User: The target is a bacterial SnoaL-like domain-containing protein.

Target sequence: MALTEQKFKTWLSAYGRAWEARDGTAFAKLFADNALYYWTPFAEPKKGPAEIAAAFLAASNGQREIDFGARVLYVQAQLGAAHWSCAFTRARTGRRVHLDGVLVVQFDDGGKALSLREWWHTDER

Starting nanobody binder, numbered sequentially along the chain: DVQLVESGGGLVQAGGSLRVSCAASGRTEILNAMGWFRQAPGKEREFVAAINFILDSIYYADSVKGRFTISRDSAKNTVYLQMNSLKPEDTAVYYCAASDDFFDRKINREEDFNYWGQGTQVTVSS

In silico complex, binder last:
Amino acid sequence: MALTEQKFKTWLSAYGRAWEARDGTAFAKLFADNALYYWTPFAEPKKGPAEIAAAFLAASNGQREIDFGARVLYVQAQLGAAHWSCAFTRARTGRRVHLDGVLVVQFDDGGKALSLREWWHTDER
Amino acid sequence: DVQLVESGGGLVQAGGSLRVSCAASGRTEILNAMGWFRQAPGKEREFVAAINFILDSIYYADSVKGRFTISRDSAKNTVYLQMNSLKPEDTAVYYCAASDDFFDRKINREEDFNYWGQGTQVTVSS
Repeated sequence: MALTEQKFKTWLSAYGRAWEARDGTAFAKLFADNALYYWTPFAEPKKGPAEIAAAFLAASNGQREIDFGARVLYVQAQLGAAHWSCAFTRARTGRRVHLDGVLVVQFDDGGKALSLREWWHTDER
Repeated sequence: DVQLVESGGGLVQAGGSLRVSCAASGRTEILNAMGWFRQAPGKEREFVAAINFILDSIYYADSVKGRFTISRDSAKNTVYLQMNSLKPEDTAVYYCAASDDFFDRKINREEDFNYWGQGTQVTVSS
């Protein structure tokens, strides 16, 4: 079925909740079995839900007080783009980190992400 | 928790090569980066090289770029520093360092790392 703005908002909300809870199982469920997750344009993507969840857990391990937000920019066919932000406290230092970025998701017919690409900037105080 | 053990230090002639190793043990699954610092007598400890395990990015200090290569054996939780074209000014205690934080910038400051080894001596004779 074609992606709708509401279905994309629902997926983004699940993505945010999984991040805020640092829940690898919930995060993995967002992705298709053959998903590709590009954290950077310069390296190989993380491939499949298990590898994606492992990278997510590793990166989020030191994050606390996580506050995610997103706004849909574009939906057409199976593609969605969103502006997102995330703030968290780095547990080791107590510093507040703000991320602000864009993500682009290509979905399968079941509403799972087949590809996810992200670009962001970081402000850490 | 996490323990880092360096090995492979020693005495080498200028122009020679040496490889040092750092084996991580304990809760190594939480490590997002590993790298090397060095401290020469009477000097502050300085950054040498690091690998970000999540982004697969590698960073070098300018003074060692082109001469030193950092690499990883993830199966053994070990990083290596291959040091070629060694100079007397490379003489230092080399410390392995690791971080359980994620950074999307260069990880080249002492404060970025929260686990440290005891160090291994590298001496380059002229």

Model: All structures and binding effects discussed here are computed, and none is measured.

User: Characterise the binding outcome of Asp56Thr+Phe102Tyr in the binder.

Model: Impaired binding is predicted. In the starting design, our first template, Asp56 in CDR2 grazes target Ala43 and Lys46. Phe102 in CDR3 rests against target Trp39 and Ala59, and its backbone hydrogen-bonds to target Arg90. The variant has no reliable pose, and either the lost charge or the added hydroxyl could be responsible.

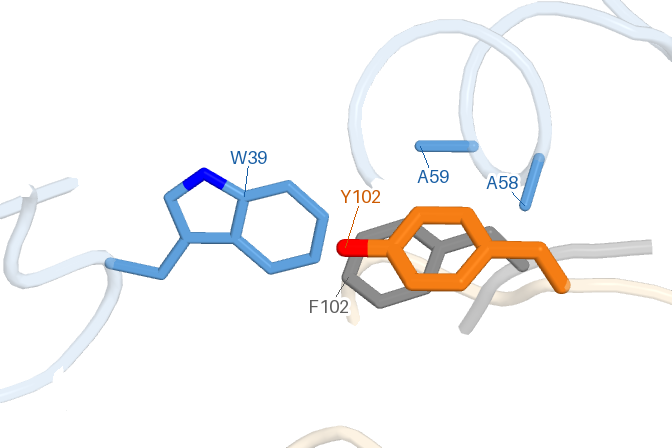
Phe102Tyr, with the old side chain in gray, the new in orange, and target Trp39, Ala58 and Ala59 in blue. In every panel, a dashed line is a polar contact in that particular model; the description keeps to bonds found in a majority of the models.

User: Describe the binding consequence of Asp101Glu.

Model: Decline, as modelled. Binder Asp101 lies against target Arg90 and forms a salt bridge with target Arg92. Glutamate keeps the charge, yet its placement is uncertain, suggesting that the extra length fits poorly.

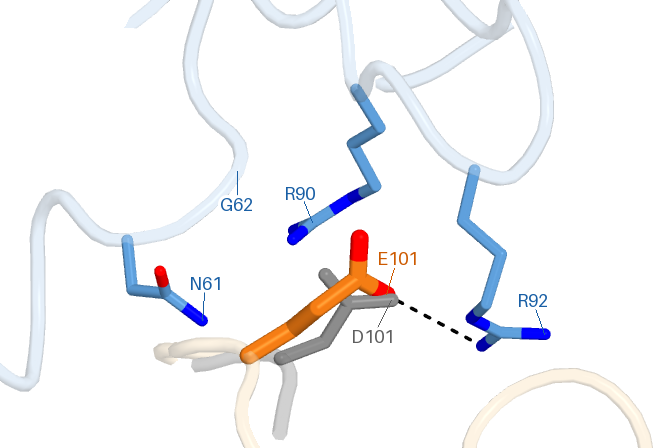
Asp101Glu with target Asn61, Gly62, Arg90 and Arg92.

User: Does Phe102Asn favour binding or disfavour it?

Model: It strongly disfavours predicted binding. No dependable pose emerges, but a small polar amide probably cannot replace the ring's hydrophobic contact with target Trp39 and Ala59.

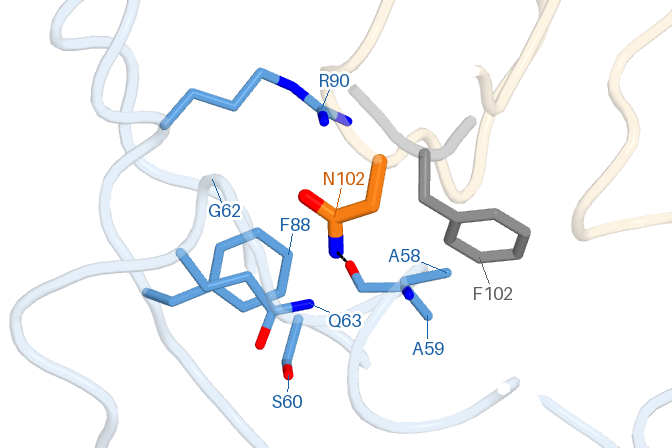
Phe102Asn with target Ala59, Phe88 and Arg90.

User: What is the outcome of Asp101Ser?

Model: Greatly impaired binding is predicted. The complex is uncertain, but neutral serine cannot keep the salt bridge to target Arg92. Since glutamate costs less, charge appears to matter here as well as length.

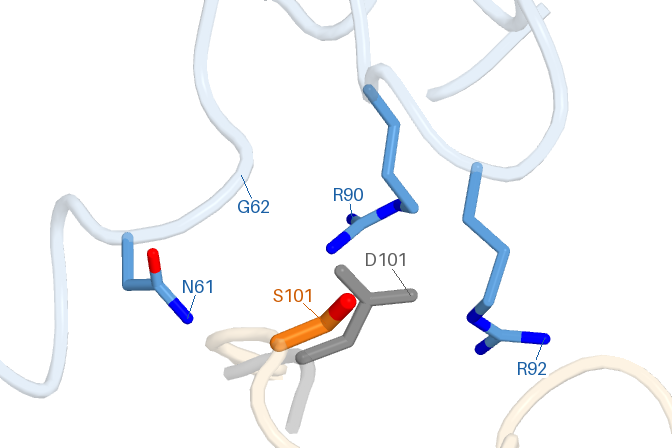
Asp101Ser with target Asn61, Gly62, Arg90 and Arg92.

User: Sum up the consequence of Phe103Tyr+Arg105Tyr.

Model: Improvement in predicted binding, so this becomes the template. Binder Tyr103 keeps the old ring's contact with target Arg90 and adds a hydrogen bond to target Arg92. Where binder Arg105 has no steady partner, tyrosine meets target Thr122 and hydrogen-bonds to target Glu124. Binder Asp112 loses its backbone bond to target Arg92. Rings with polar tips plausibly suit this polar surface, though neither change is tested alone.

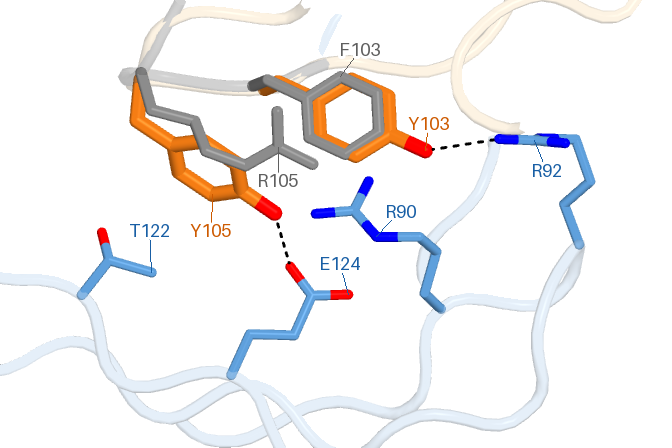
Phe103Tyr+Arg105Tyr with target Arg90, Arg92, Thr122 and Glu124.

User: Is Phe113Ile favourable or unfavourable?

Model: Very unfavourable in the prediction. Binder Phe113 only brushes target Arg92, and the variant cannot be placed reliably, so contacts do not explain the loss. The ring may support the shape of CDR3.

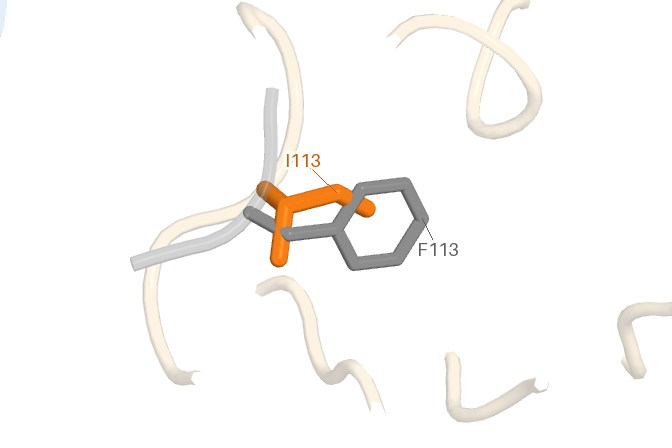
Phe113Ile, with no target residue near enough to draw.

User: Characterise the outcome of Phe53Tyr+Asp104Glu.

Model: Severely impaired binding is expected. Binder Phe53 scarcely reaches target Lys46, whereas binder Asp104 sits against target Trp120 and hydrogen-bonds to it and to target Thr122. A longer acid might misalign those bonds, but the new pose is unclear and the hydroxyl at 53 may contribute.

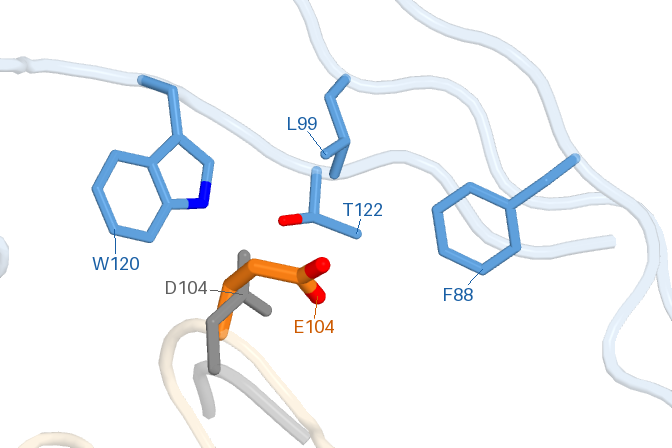
Asp104Glu with target Phe88, Leu99, Trp120 and Thr122.

User: Briefly, what follows from Asp101Pro+Phe113Asp?

Model: A steep decline in computed binding. Proline removes the acid that pairs with target Arg90 in this template and constrains the backbone, while aspartate replaces the ring near target Arg92. No trustworthy pose results, and both positions are already sensitive to single changes.

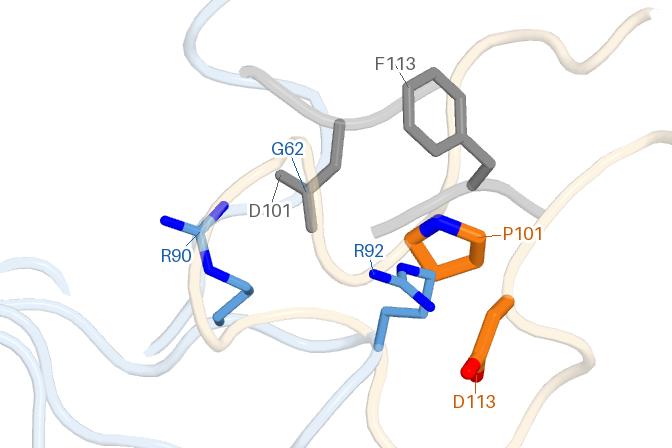
Asp101Pro+Phe113Asp laid onto the template's pose, with target Gly62, Arg90 and Arg92.

User: Does Ile30Leu+Asn32Thr favour binding or disfavour it?

Model: It favours predicted binding, and both CDR1 changes join the template. Binder Leu30 reaches target Asn61, where isoleucine has no steady contact. Binder Thr32 stays against target Ala58 but lacks asparagine's hydrogen bond to that backbone. Elsewhere, binder Phe53 gains a backbone bond to target Lys46, binder Ile54 trades target Ala58 and Ala59 for Ala55, and binder Asp104 settles against target Thr122. The benefit may come from this broader reseating.

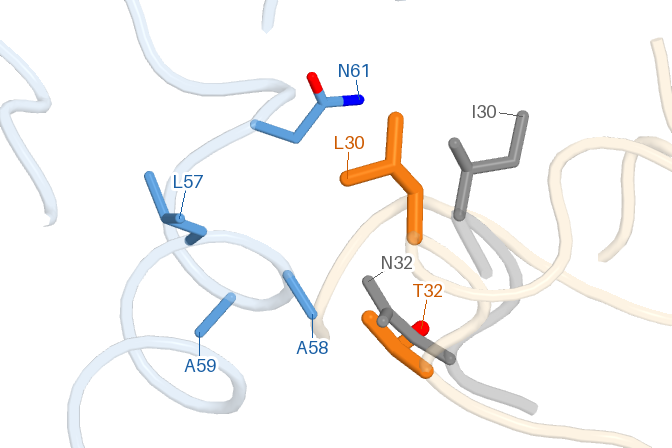
Ile30Leu+Asn32Thr with target Leu57, Ala58, Ala59 and Asn61.

User: How does binding fare with Phe102Trp+Tyr105Phe?

Model: It is greatly impaired in the model. Tryptophan may be too bulky beside target Trp39 and Ala59, and phenylalanine lacks the hydroxyl for bonding to target Glu124. The variant's pose is unresolved, and the two effects cannot be separated.

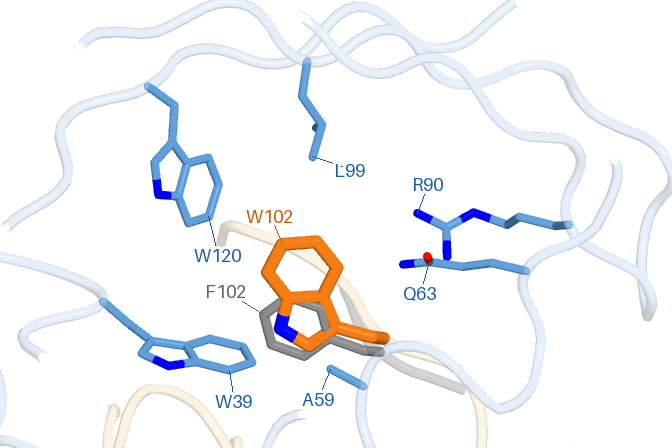
Phe102Trp with target Trp39, Ala59, Arg90 and Trp120.

User: Give a short verdict on Leu30Ile+Tyr103Phe.

Model: A large predicted decline. Both changes restore starting residues. Binder Ile30 only skims target Ala58 and Asn61, while binder Phe103 still lies on target Arg90 but loses the hydrogen bond to target Arg92. Leucine's shape, tyrosine's hydroxyl or both seem to matter.

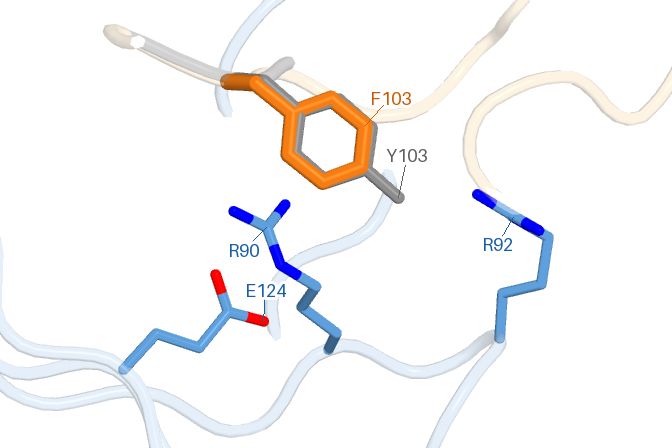
Tyr103Phe with target Arg90, Arg92 and Glu124.

User: Does Asp112Val help binding or hinder it?

Model: It helps, by prediction, and enters the template. Both residues hydrogen-bond to target Arg92 through the backbone, a bond Asp112 has by now regained. The differences lie elsewhere: binder Asp56 gains a salt bridge to target Lys46, binder Asp100 a backbone bond to target Asn61, and binder Phe102 contact with target Trp120. Binder Tyr103 loses its bond to target Arg92, and binder Asp56 and Asp104 lose packing against target Ala43 and Thr122, respectively. Valine probably acts indirectly, by adjusting the loop.

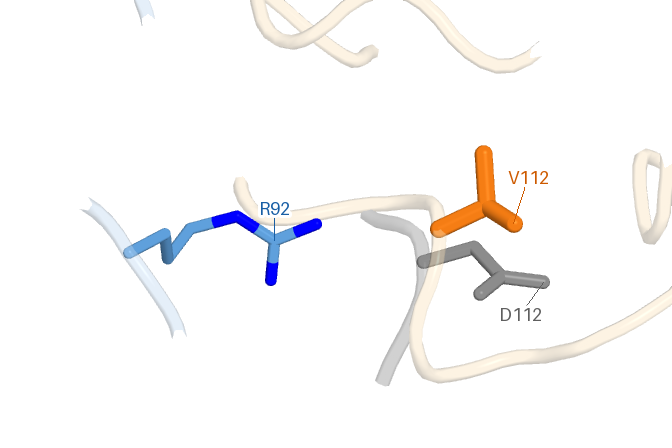
Asp112Val with target Arg92.

User: Characterise the outcome of Leu55Tyr+Tyr105Ala.

Model: Much weaker binding is predicted. Binder Tyr55 keeps leucine's contact with target Trp39 and adds target Thr40, but alanine gives up tyrosine's hold on target Thr122 and Glu124. Binder Phe102 also leaves target Trp120, and binder Tyr103 switches its hydrogen bond from target Arg90 to Arg92. Losing the ring at 105 is a plausible cause, though it is not isolated.

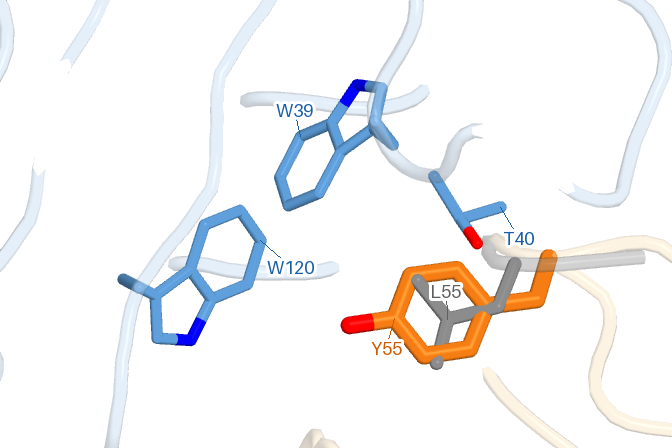
Leu55Tyr with target Trp39, Thr40 and Trp120.

User: Describe the consequence of Asp101Glu+Tyr105His in brief.

Model: A sharp decline, as computed. Binder Glu101 keeps the salt bridge to target Arg92 but loses both packing and charge pairing with target Arg90. Histidine fails to hold target Thr122 and Glu124. Binder Tyr103 also loses its bond to target Arg90, and binder Arg109 approaches target Arg95, a potentially repulsive pairing.

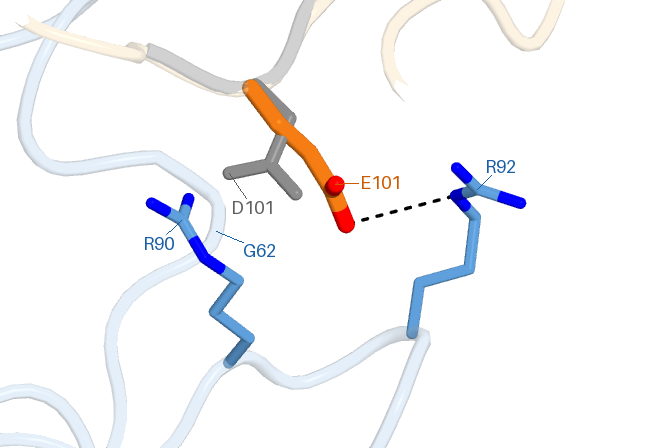
Asp101Glu with target Gly62, Arg90 and Arg92.

User: Does Leu30Gln favour binding or disfavour it?

Model: It disfavours modelled binding. Leucine sits against target Asn61, whereas glutamine just grazes it and target Ala58, although binder Asp56 regains contact with target Ala43. Isoleucine also makes little contact here, so leucine's shape may count as much as its hydrophobicity.

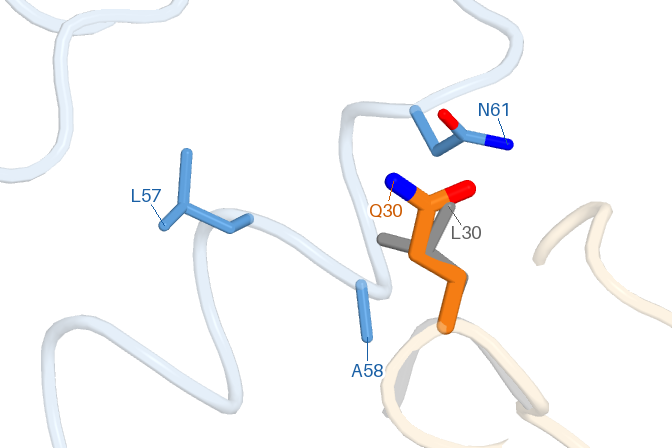
Leu30Gln with target Leu57, Ala58 and Asn61.

User: What is the binding outcome of Tyr103Arg+Tyr105Leu?

Model: Heavily impaired binding is predicted. The template's tyrosines pack against and hydrogen-bond to target Arg90 and Glu124, respectively. The variant has no convincing pose, but arginine would bring positive charge near the target's arginines, and leucine's side chain cannot form hydrogen bonds.

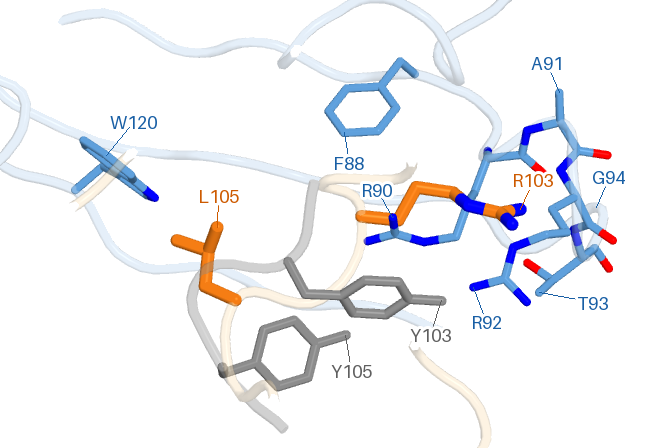
Tyr103Arg+Tyr105Leu laid onto the template's pose, with target Arg90, Arg92 and Trp120.

User: Sum up Ile54Phe+Asp104Ser.

Model: A major decline in expected binding. Binder Ile54 nestles among target Trp39, Ala55 and Ala59, with a backbone bond to target Lys46. Phenylalanine may crowd that patch, while serine may not reproduce aspartate's bonds to target Trp120 and Thr122. The new arrangement is too uncertain to tell.

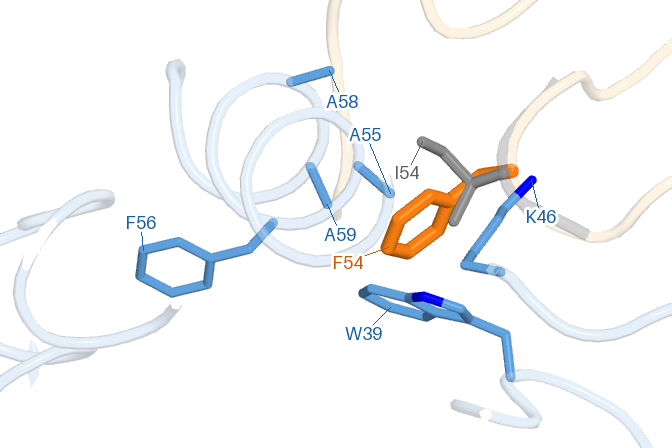
Ile54Phe laid onto the template's pose, with target Trp39, Lys46, Ala55 and Ala59.

User: Is Asp101Tyr favourable or unfavourable?

Model: Strongly unfavourable for predicted binding. Binder Asp101 now forms salt bridges with both target Arg90 and Arg92. The variant cannot be positioned with confidence, but a bulky neutral ring would forfeit both, consistent with a preference for a short acid.

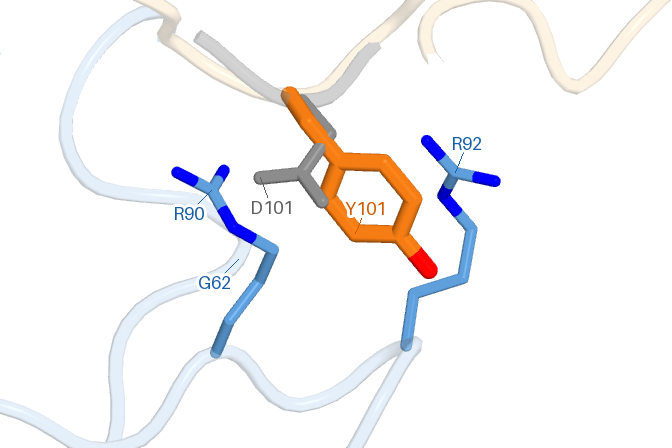
Asp101Tyr laid onto the template's pose, with target Gly62, Arg90 and Arg92.

User: Which design is best overall?

Model: The template carrying Ile30Leu+Asn32Thr+Phe103Tyr+Arg105Tyr+Asp112Val. It is predicted to bind far better than the start, with a confidently modelled interface.

Its sequence: DVQLVESGGGLVQAGGSLRVSCAASGRTELLTAMGWFRQAPGKEREFVAAINFILDSIYYADSVKGRFTISRDSAKNTVYLQMNSLKPEDTAVYYCAASDDFYDYKINREEVFNYWGQGTQVTVSS

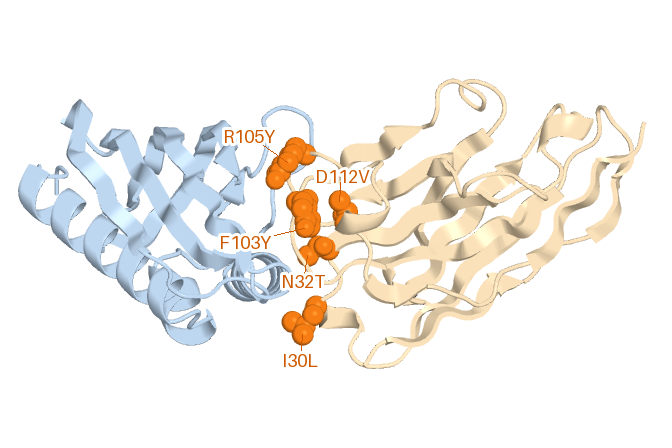
The whole final complex, with the target pale blue, the binder pale orange and side chains that differ from the start as orange spheres.

User: What does this target want from a binder?

Model: The predictions favour an interface centred on binder positions 101 to 105. They prefer a short acid at 101 for target Arg90 and Arg92, and phenylalanine at 102 for target Trp39, Ala59 and Trp120. Paired changes also support tyrosine at 103 against target Arg90, aspartate at 104 for target Trp120 and Thr122, and tyrosine at 105 for target Thr122 and Glu124.

Around that core, the favoured binder sets Leu30 and Thr32 against target Asn61 and Ala58, its aliphatic Ile54 and Leu55 against target Trp39, and its Asp56 beside target Lys46. Binder Val112 and Phe113 seem to help indirectly.

The predictions argue against lengthening or neutralising the acid at 101, putting a small polar residue at 102 or glutamine at 30, and giving up the tyrosines. They also warn against replacing the ring at 113, however little it touches the target.